# Editing a minibinder against a MEKHLA domain protein

The target is a MEKHLA domain-containing protein from an Actinomycetota bacterium: MSRVDLIKELLDSYAVRLGHELIARTGDHVEDARLLDALEAVVLAHDGAADPVFTYANEAAAALWKTTVNQLVGMPSRLSAAPEHRDARASALGAALATGVVLDYSGERQALDGSRFVIHNATLWTFVNGPGQAATFIDWSPAAV

The starting design is a 65-residue minibinder: SDELEEYIKEALREYFGIEDFNEEVIERAKEAVRKDPEKYSPKKPGGEMALYFLLKKINEEVANQ

This is the structural model for those sequences.
Amino acid sequence: MSRVDLIKELLDSYAVRLGHELIARTGDHVEDARLLDALEAVVLAHDGAADPVFTYANEAAAALWKTTVNQLVGMPSRLSAAPEHRDARASALGAALATGVVLDYSGERQALDGSRFVIHNATLWTFVNGPGQAATFIDWSPAAV
Amino acid sequence: SDELEEYIKEALREYFGIEDFNEEVIERAKEAVRKDPEKYSPKKPGGEMALYFLLKKINEEVANQ
């Protein structure tokens, strides 16, 4: 699956699962991909394998995890969370697989520099046409020092 | 030490599905971790992610030789 095809499925599945569009689509899949890449909200997707790896990340995600998009793509997604929070994260991903959508998800994550933050009101959804899940959120706060 | 090598091998298995270990990858990873052991420590926040990126880079470099 090409990058543009992956992003199209991410956007299509969001619309199916949530009943509204994540972005104002342009009719041009290449331009839509650029809009998603630059979106202020964090957007991530993974391949839905038993030990999933990230297949998409936008610039907002890279900034929050203190790394680059190129480094995030291919990384086991569980590494985005501290070890003690990985079971809770796995349960949320499993719930999204079972129902297609999880709304208002919160969870603690860990960036490359060791900083911790809590994501708030995240939406998780499953792809309709293929294996995979995605997440989006705009709100987060630093975890206590 | 043997503990460092086992940590690196476990990461190669878990993160990359590699079980037929390349000795050059192992030795380069050990050298890099020894220069900055706290950066890659599984006990330090972010250490596992740092080790993942280190191993990804070394795997690519060795594969392209």
């Amino acid at each position: 699956m090409s990058r543009v095809d992956l992003i199209k499925e991410l956007l299509d599945s969001y619309a199916v699962r949530l009943g509204h569009e994540l972005i104002a689509r342009t009719g041009d899949h290449v331009e839509d991909a650029r809009l998603l890449d630059a979106l202020e909200a964090v957007v991530l997707a993974h391949d839905g394998a038993a030990d999933p790896v990230f297949t998409y990340a936008n610039e907002a995600a890279a900034a929050l995890w203190k790394t680059t998009v190129n480094q995030l793509v291919g990384m086991p997604s569980r590494l985005s969370a501290a070890p003690e929070h990985r079971d809770a994260r796995a349960s949320a991903l499993g719930a999204a697989l079972a129902t297609g959508v999880v709304l208002d998800y919160s969870g603690e994550r860990q960036a490359l520099d060791g900083s911790r933050f809590v994501i708030h009101n995240a939406t998780l959804w499953t792809f309709v046409n293929g294996p995979g899940q995605a997440a989006t959120f705009i709100d987060w706060s630093p975890a206590a020092v | 030490s043997d503990e460092l090598e086992e940590y690196i091998k476990e990461a190669l298995r878990e993160y990359f599905g590699i079980e037929d270990f390349n000795e050059e990858v192992i030795e380069r990873a050990k050298e890099a971790v020894r220069k900055d052991p706290e950066k890659y420590s599984p006990k330090k926040p972010g250490g596992e992610m740092a080790l993942y990126f280190l191993l990804k880079k070394i795997n690519e470099e060795v594969a392209n030789q």

The site on the target centers on a nonpolar patch made of Met75, Pro76, Leu79 and Leu112. Around it lie the polar Asn70 and Gln71 and the positively charged Arg78 and Arg86. The binder meets this surface mainly with helix 3, joined by helix 1 and the loop just before helix 3.

All structures and all shifts in binding described here come from computation, and none has been checked by experiment. Each trial edits the binder and is compared with the running best, which begins as the starting design.

## Helix 3 and the residues around it

Trial 1. In the binder's helix 3, Met49 rests against target Met75, Ala111 and Leu112. Tyr52 lies on target Met75, Pro76 and Leu79 and hydrogen-bonds to the backbone of Gly74 and Met75. What does Met49Arg + Tyr52Phe do?

Prediction: The pair is disfavored by the calculation, and no reliable bound structure emerges. Burying a charge among nonpolar side chains is probably costly, though this trial cannot separate the edits.

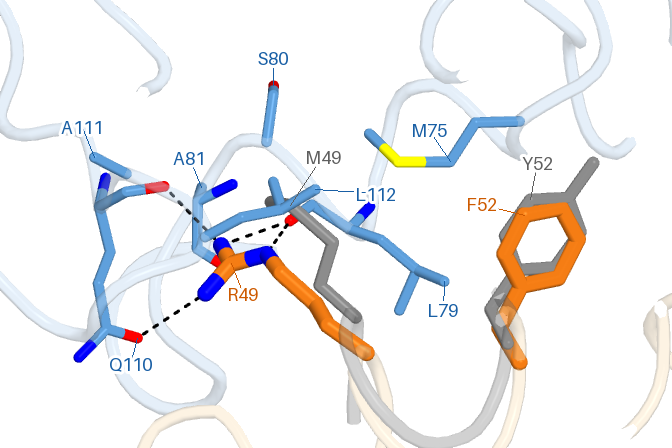
Met49Arg + Tyr52Phe near target Met75, Leu79 and Leu112, with old side chains in gray, new ones in orange and target residues in blue. Dashes in these pictures mark polar contacts in a single prediction; some don't hold up in repeat predictions, and the text doesn't count them.

Trial 2. The binder's loop residue Pro45 sits against target Gly114, while Phe53 in helix 3 contacts target Thr67, Gln71, Met75 and Leu112. How does Pro45Met + Phe53Tyr fare?

Prediction: It is a poorer predicted binder, with an uncertain placement on the target. Losing proline may loosen the loop, or the added hydroxyl may fit badly.

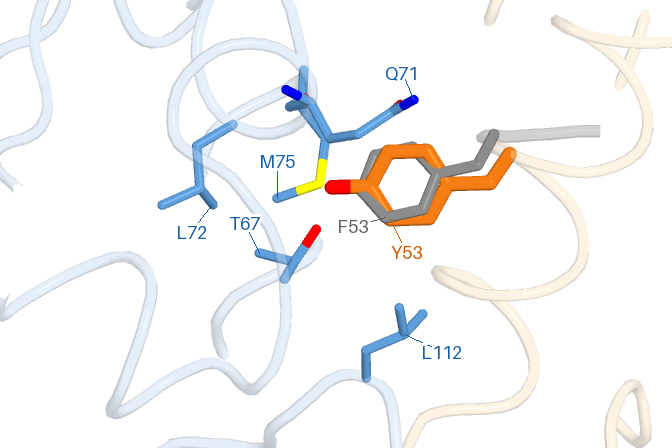
Phe53Tyr among target Thr67, Gln71, Met75 and Leu112.

Trial 3. Binder Glu48 forms a salt bridge with target Arg86, and Ala50, also in helix 3, only grazes target Leu112. What follows from Glu48Leu + Ala50Ile?

Prediction: The predicted effect is negative, and the binding geometry is unresolved. Leucine cannot pair with arginine's charge, and isoleucine may need more room than alanine leaves.

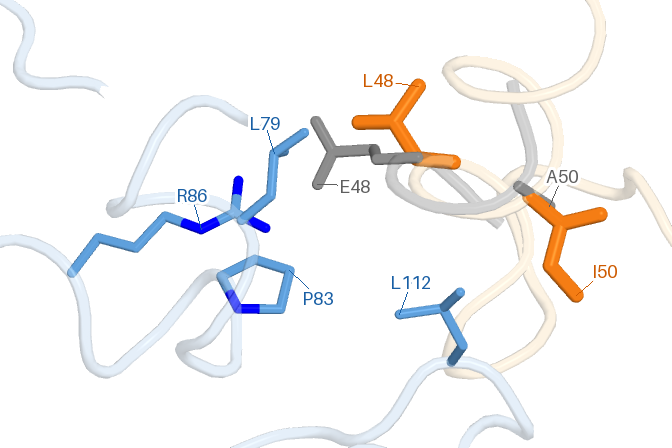
Glu48Leu + Ala50Ile with target Leu79, Pro83, Arg86 and Leu112.

Trial 4. Binder Glu14 in helix 1 makes a salt bridge to target Arg78, as Glu48 does to target Arg86. What happens with Glu14Lys + Glu48Ile?

Prediction: The calculation disfavors it and finds no dependable arrangement. Both acids facing the target's arginines are gone and one has become positive, so poorer charge matching is a plausible cause.

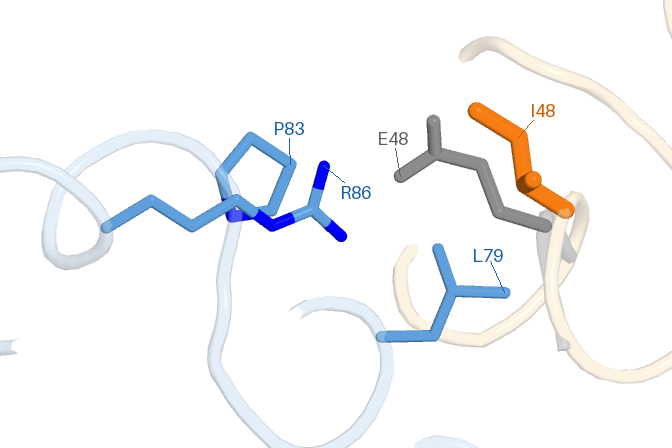
Glu48Ile near target Leu79, Pro83 and Arg86.

## Helix 1 opposite the target's Arg78

Trial 5. Glu14Gln replaces the acid paired with target Arg78 by an amide of similar size. How does the design respond?

Prediction: Predicted binding is essentially unchanged, and the starting design stays the running best. Gln14 only brushes target Asp51 and Arg78. The salt bridge apparently contributes little, as is common where water competes for the charges.

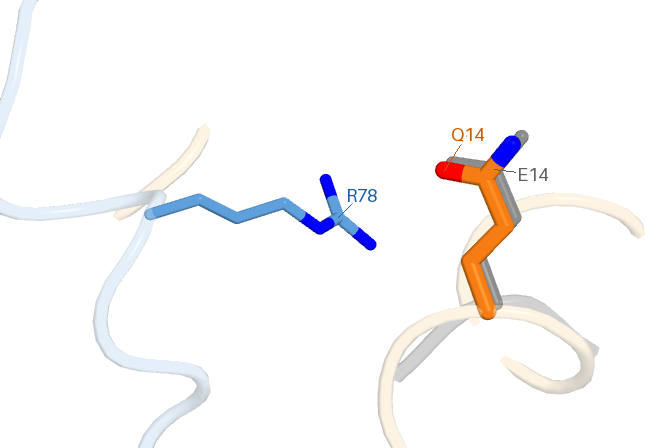
Glu14Gln beside target Arg78.

Trial 6. Glu14Asn puts a shorter amide in place of the same partner of target Arg78. Does length matter here?

Prediction: The calculation rates it about level, so the edit is not kept. Asn14 also makes just glancing contact with target Asp51 and Arg78, suggesting that this position accepts a neutral polar residue of either length.

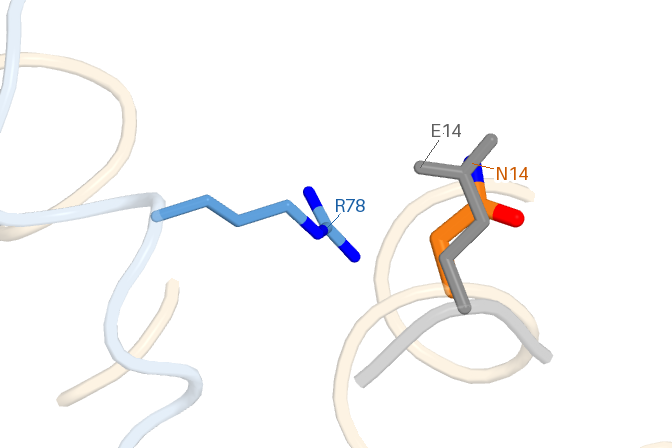
Glu14Asn beside target Arg78.

## Along helix 3 and its leading loop

Trial 7. Binder Met49 reaches target Met75, Ala111 and Leu112. What comes of Met49Val, which is still nonpolar but shorter and branched?

Prediction: This is a poorer predicted binder, without a trustworthy model of the complex. Being nonpolar is evidently not enough. Methionine's long, flexible chain probably fits the space in a way valine cannot.

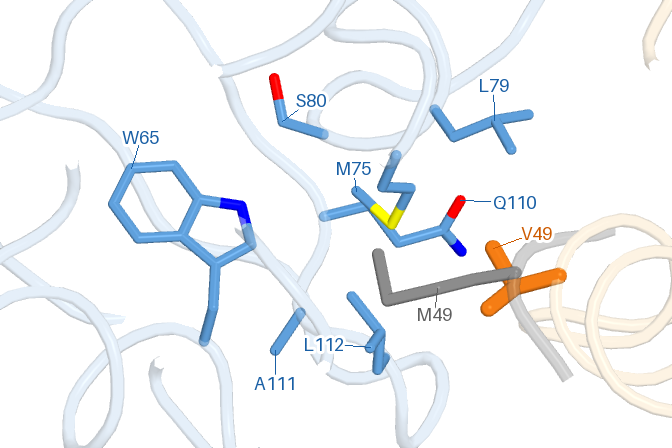
Met49Val among target Trp65, Met75, Leu79, Ala111 and Leu112.

Trial 8. Farther along helix 3, binder Lys56 donates a hydrogen bond to the backbone of target Asn70. What is the effect of Lys56Tyr?

Prediction: The predicted effect is negative, and the binder's position becomes uncertain. Lysine's flexible arm and charged tip suit backbone carbonyls, which a rigid ring may struggle to reach.

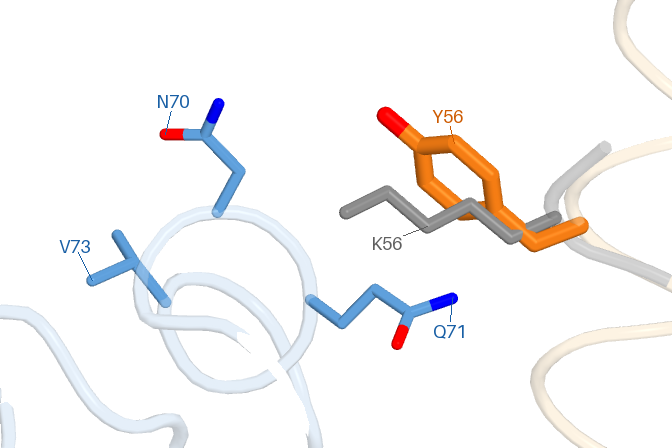
Lys56Tyr near target Asn70, Gln71 and Val73.

Trial 9. Next door, binder Lys57 has no lasting contact with the target. What does the charge reversal Lys57Glu do?

Prediction: It is favored by the calculation and becomes the running best. Glu57 makes no lasting contact in this model either, but binder Lys56 gains a hydrogen bond to the backbone of target Val73. Removing a neighboring positive charge may help Lys56 settle, though the contacts do not establish the cause.

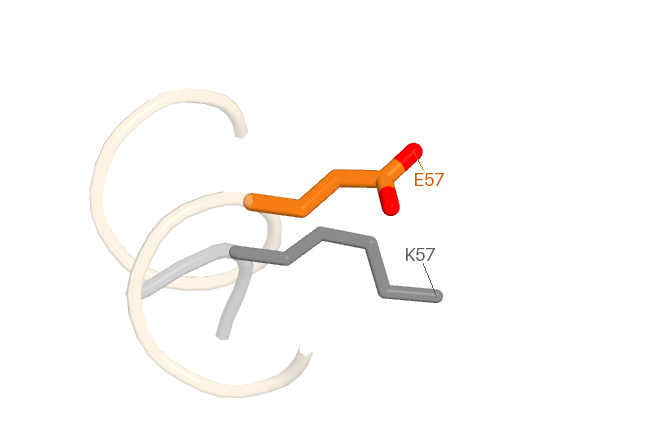
Lys57Glu, with no target residue close enough to be drawn.

Trial 10. In the binder's loop, Gly46 lightly touches target Gln110, Ala111, Leu112 and Gly114, while Met49 lies on target Met75, Ala111 and Leu112. How does Gly46Leu + Met49Leu compare?

Prediction: It is a much poorer predicted binder, and no convincing complex forms. Glycine may be what lets the loop approach so closely, and leucine's branch may fit badly at 49. Either could be responsible.

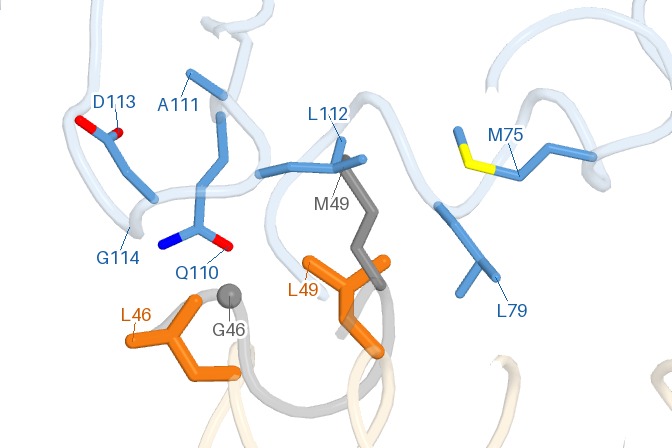
Gly46Leu + Met49Leu near target Met75, Gln110, Ala111, Leu112 and Gly114.

Trial 11. In the running best, binder Glu14 only skims target Asp51 and Arg78, and Met49 keeps its place against target Met75, Ala111 and Leu112. What about Glu14Gln + Met49Phe?

Prediction: The calculation strongly disfavors the pair and cannot place it reliably. Glu14Gln alone was neutral in the starting design, so suspicion falls on Phe49, whose ring may be too wide and stiff.

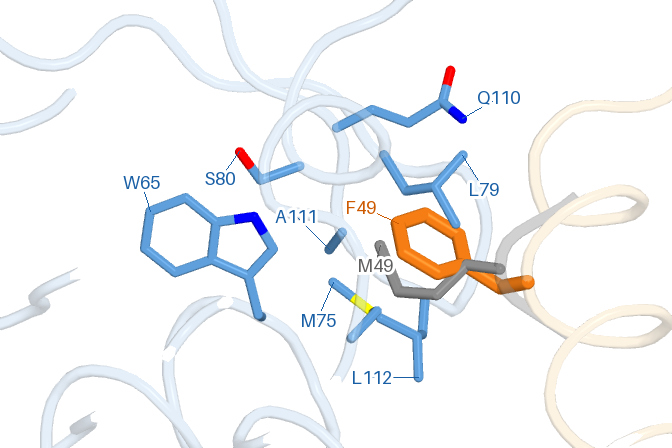
Met49Phe among target Trp65, Met75, Leu79, Ala111 and Leu112.

Trial 12. Binder Tyr52 hydrogen-bonds to the backbone of target Gly74 and Met75 and covers Met75, Pro76 and Leu79. What does Tyr52Phe do by itself?

Prediction: The predicted effect is roughly neutral, and the running best keeps tyrosine. Phe52 loses the hydrogen bonds but lies against target Gly74, Met75, Pro76 and Leu79. The ring seems to do the useful work, which also points to Arg49 as the problem in trial 1.

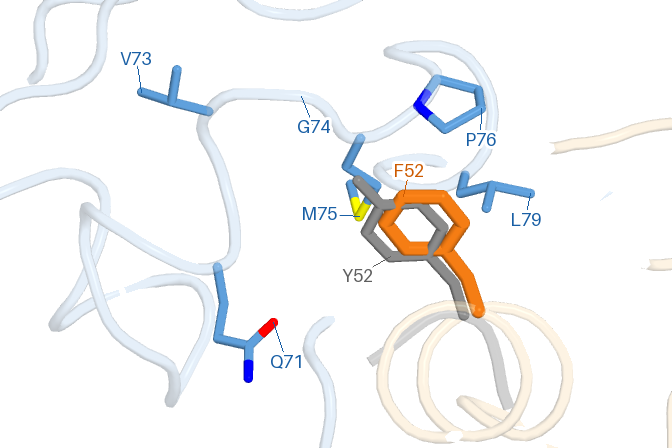
Tyr52Phe over target Gly74, Met75, Pro76 and Leu79.

## Across the nonpolar patch and its rim

Trial 13. Binder Tyr15 in helix 1 leans on target Pro76 and Leu79, and Pro45 meets target Gly114. What results from Tyr15Arg + Pro45Arg?

Prediction: The predicted effect is strongly negative, with no well-defined bound structure. Two ring-shaped side chains give way to flexible, charged ones, which could cost nonpolar packing, loop shape or both.

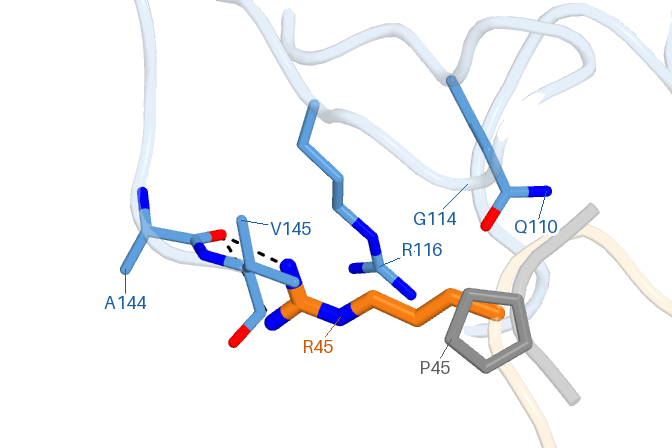
Pro45Arg near target Gln110, Gly114 and Arg116.

Trial 14. Binder Tyr52 spans target Met75, Pro76 and Leu79, and Lys56 now bonds to the backbone of target Asn70 and Val73. Where does Tyr52Ser + Lys56Gln land?

Prediction: It is a far poorer predicted binder, and its placement is in doubt. Serine keeps a hydroxyl but discards the ring, while glutamine lacks lysine's reach and charge. Both losses may contribute.

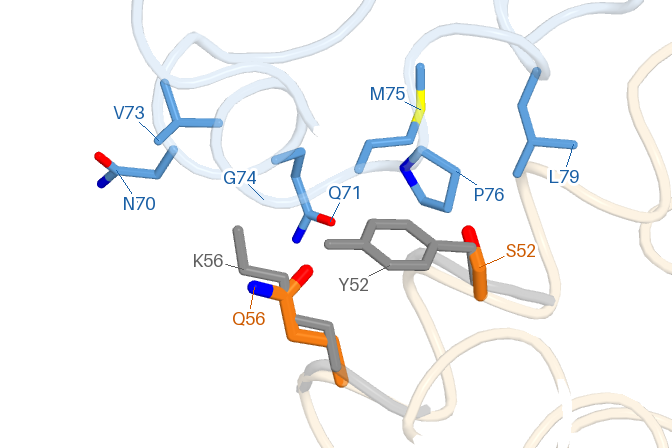
Tyr52Ser + Lys56Gln near target Asn70, Val73, Met75, Pro76 and Leu79.

Trial 15. Binder Glu48 pairs with target Arg86 and here also lies against target Leu79. Phe53 touches target Thr67, Gln71, Met75 and Leu112. How does Glu48Ile + Phe53Leu turn out?

Prediction: It is heavily disfavored by the calculation, with no dependable geometry. All three variants lacking Glu48 have done worse, which hints that its salt bridge matters. Each carried a second edit, however, and Leu53 may share the blame here.

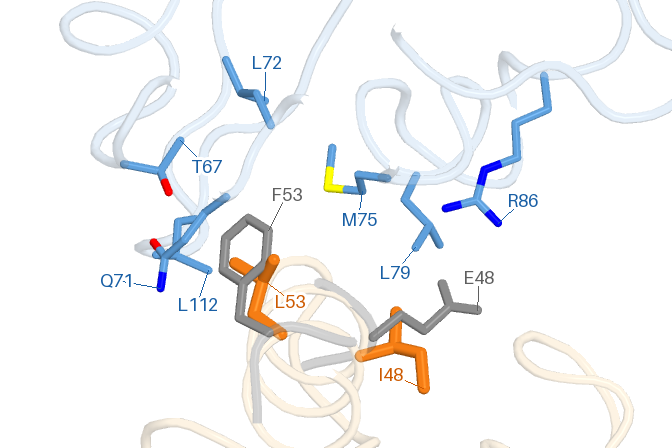
Glu48Ile + Phe53Leu with target Gln71, Met75, Leu79, Arg86 and Leu112.

Trial 16. Binder Glu14 sits loosely by target Asp51 and Arg78, and Pro42, in the binder's loop, has no persistent target contact. What does Glu14Asp + Pro42Ala bring?

Prediction: This is a better predicted binder, and both edits join the running best. Asp14 forms a salt bridge and a backbone hydrogen bond with target Arg78, despite lying near the like charge of target Asp51. Ala42 stays clear of the target, and binder Tyr15 loses its contact with target Pro76. The shorter acid may engage Arg78 better, but a change in the loop could also explain the gain.

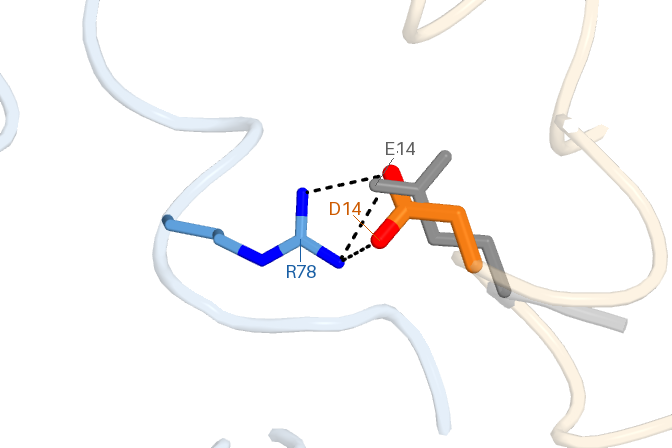
Glu14Asp beside target Arg78.

Trial 17. Binder Tyr52 still bonds to the backbone of target Gly74 and Met75 and covers Met75, Pro76 and Leu79. Phe53 still meets target Thr67, Gln71, Met75 and Leu112. What is the outcome of Tyr52Phe + Phe53Ile?

Prediction: The pair is strongly favored by the calculation and is carried forward. Phe52 rests on target Gly74, Met75, Pro76 and Leu79. Ile53 contacts target Gln71, Met75 and Leu112 but not Thr67, and binder Tyr15 regains target Pro76.

Tyr52Phe was neutral in an earlier design, so Ile53, or its combination with Phe52, is the likely source. Isoleucine's compact shape may let the helix sit more snugly. The similarly sized leucine did badly in trial 15, but that design had also lost Glu48.

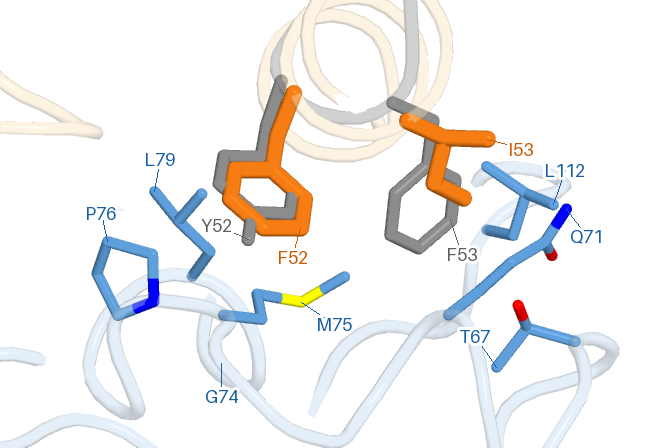
Tyr52Phe + Phe53Ile against target Gln71, Gly74, Met75, Pro76, Leu79 and Leu112.

Trial 18. In helix 1, binder Asp14 holds target Arg78 through a salt bridge and a backbone hydrogen bond, and Tyr15 lies on target Pro76 and Leu79. What does Asp14Asn + Tyr15Lys do?

Prediction: The predicted effect is large and negative, so neither edit is kept. Asn14 makes only faint contact with target Asp51 and Arg78, while Lys15 still touches target Pro76 and Leu79. Lysine probably covers them less well than a ring and brings positive charge near Arg78, though losing the aspartate may matter too.

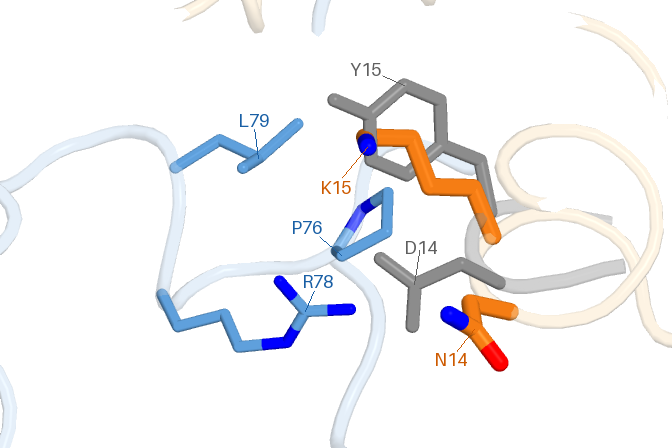
Asp14Asn + Tyr15Lys near target Pro76, Arg78 and Leu79.

## What this target wants from a binder

The best design overall comes from trial 17 and carries Glu14Asp + Pro42Ala + Tyr52Phe + Phe53Ile + Lys57Glu: SDELEEYIKEALRDYFGIEDFNEEVIERAKEAVRKDPEKYSAKKPGGEMALFILLKEINEEVANQ

It is a far better predicted binder than the starting design, and its interface is modelled with confidence. In this complex, binder Glu57 also hydrogen-bonds to target Gln71.

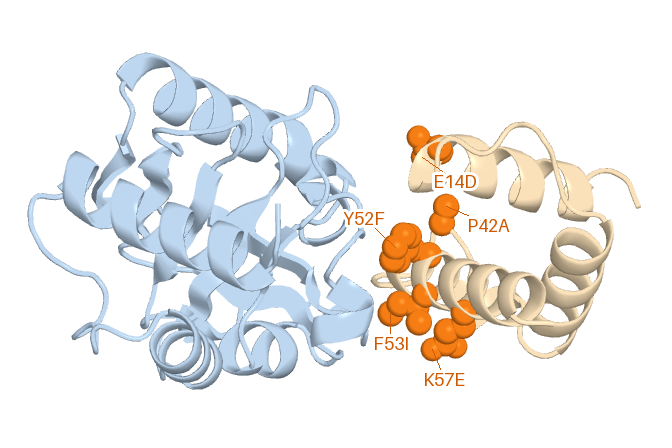
The whole final complex, with the target in pale blue, the binder in pale orange and the side chains that differ from the start as orange spheres.

The predictions favor close-fitting nonpolar cover over the target's Met75, Pro76, Leu79 and Leu112. On the binder, that means flexible methionine at 49, an aromatic ring at 52 that needs no hydroxyl, and compact isoleucine at 53 beside Phe52. Tyr15 completes the cover from helix 1.

Around the rim, they favor binder Lys56 reaching the backbone of target Asn70 and Val73, with glutamate next to it at 57. Acids face the target's arginines, with Glu48 opposite Arg86 and Asp14 opposite Arg78. Position 14 looks the more forgiving, since neutral amides matched the original glutamate, and aspartate's gain came together with Ala42.

The clearest things to avoid are valine at 49 and tyrosine at 56, each disfavored on its own. Paired edits also warn, less decisively, against other replacements for Met49, positive charges at 14 and 15, and losing Glu48 or the ring at 52. The same caution applies to replacing Pro45 or adding bulk at Gly46 and Ala50, where the binder passes close to the target's Leu112 and Gly114.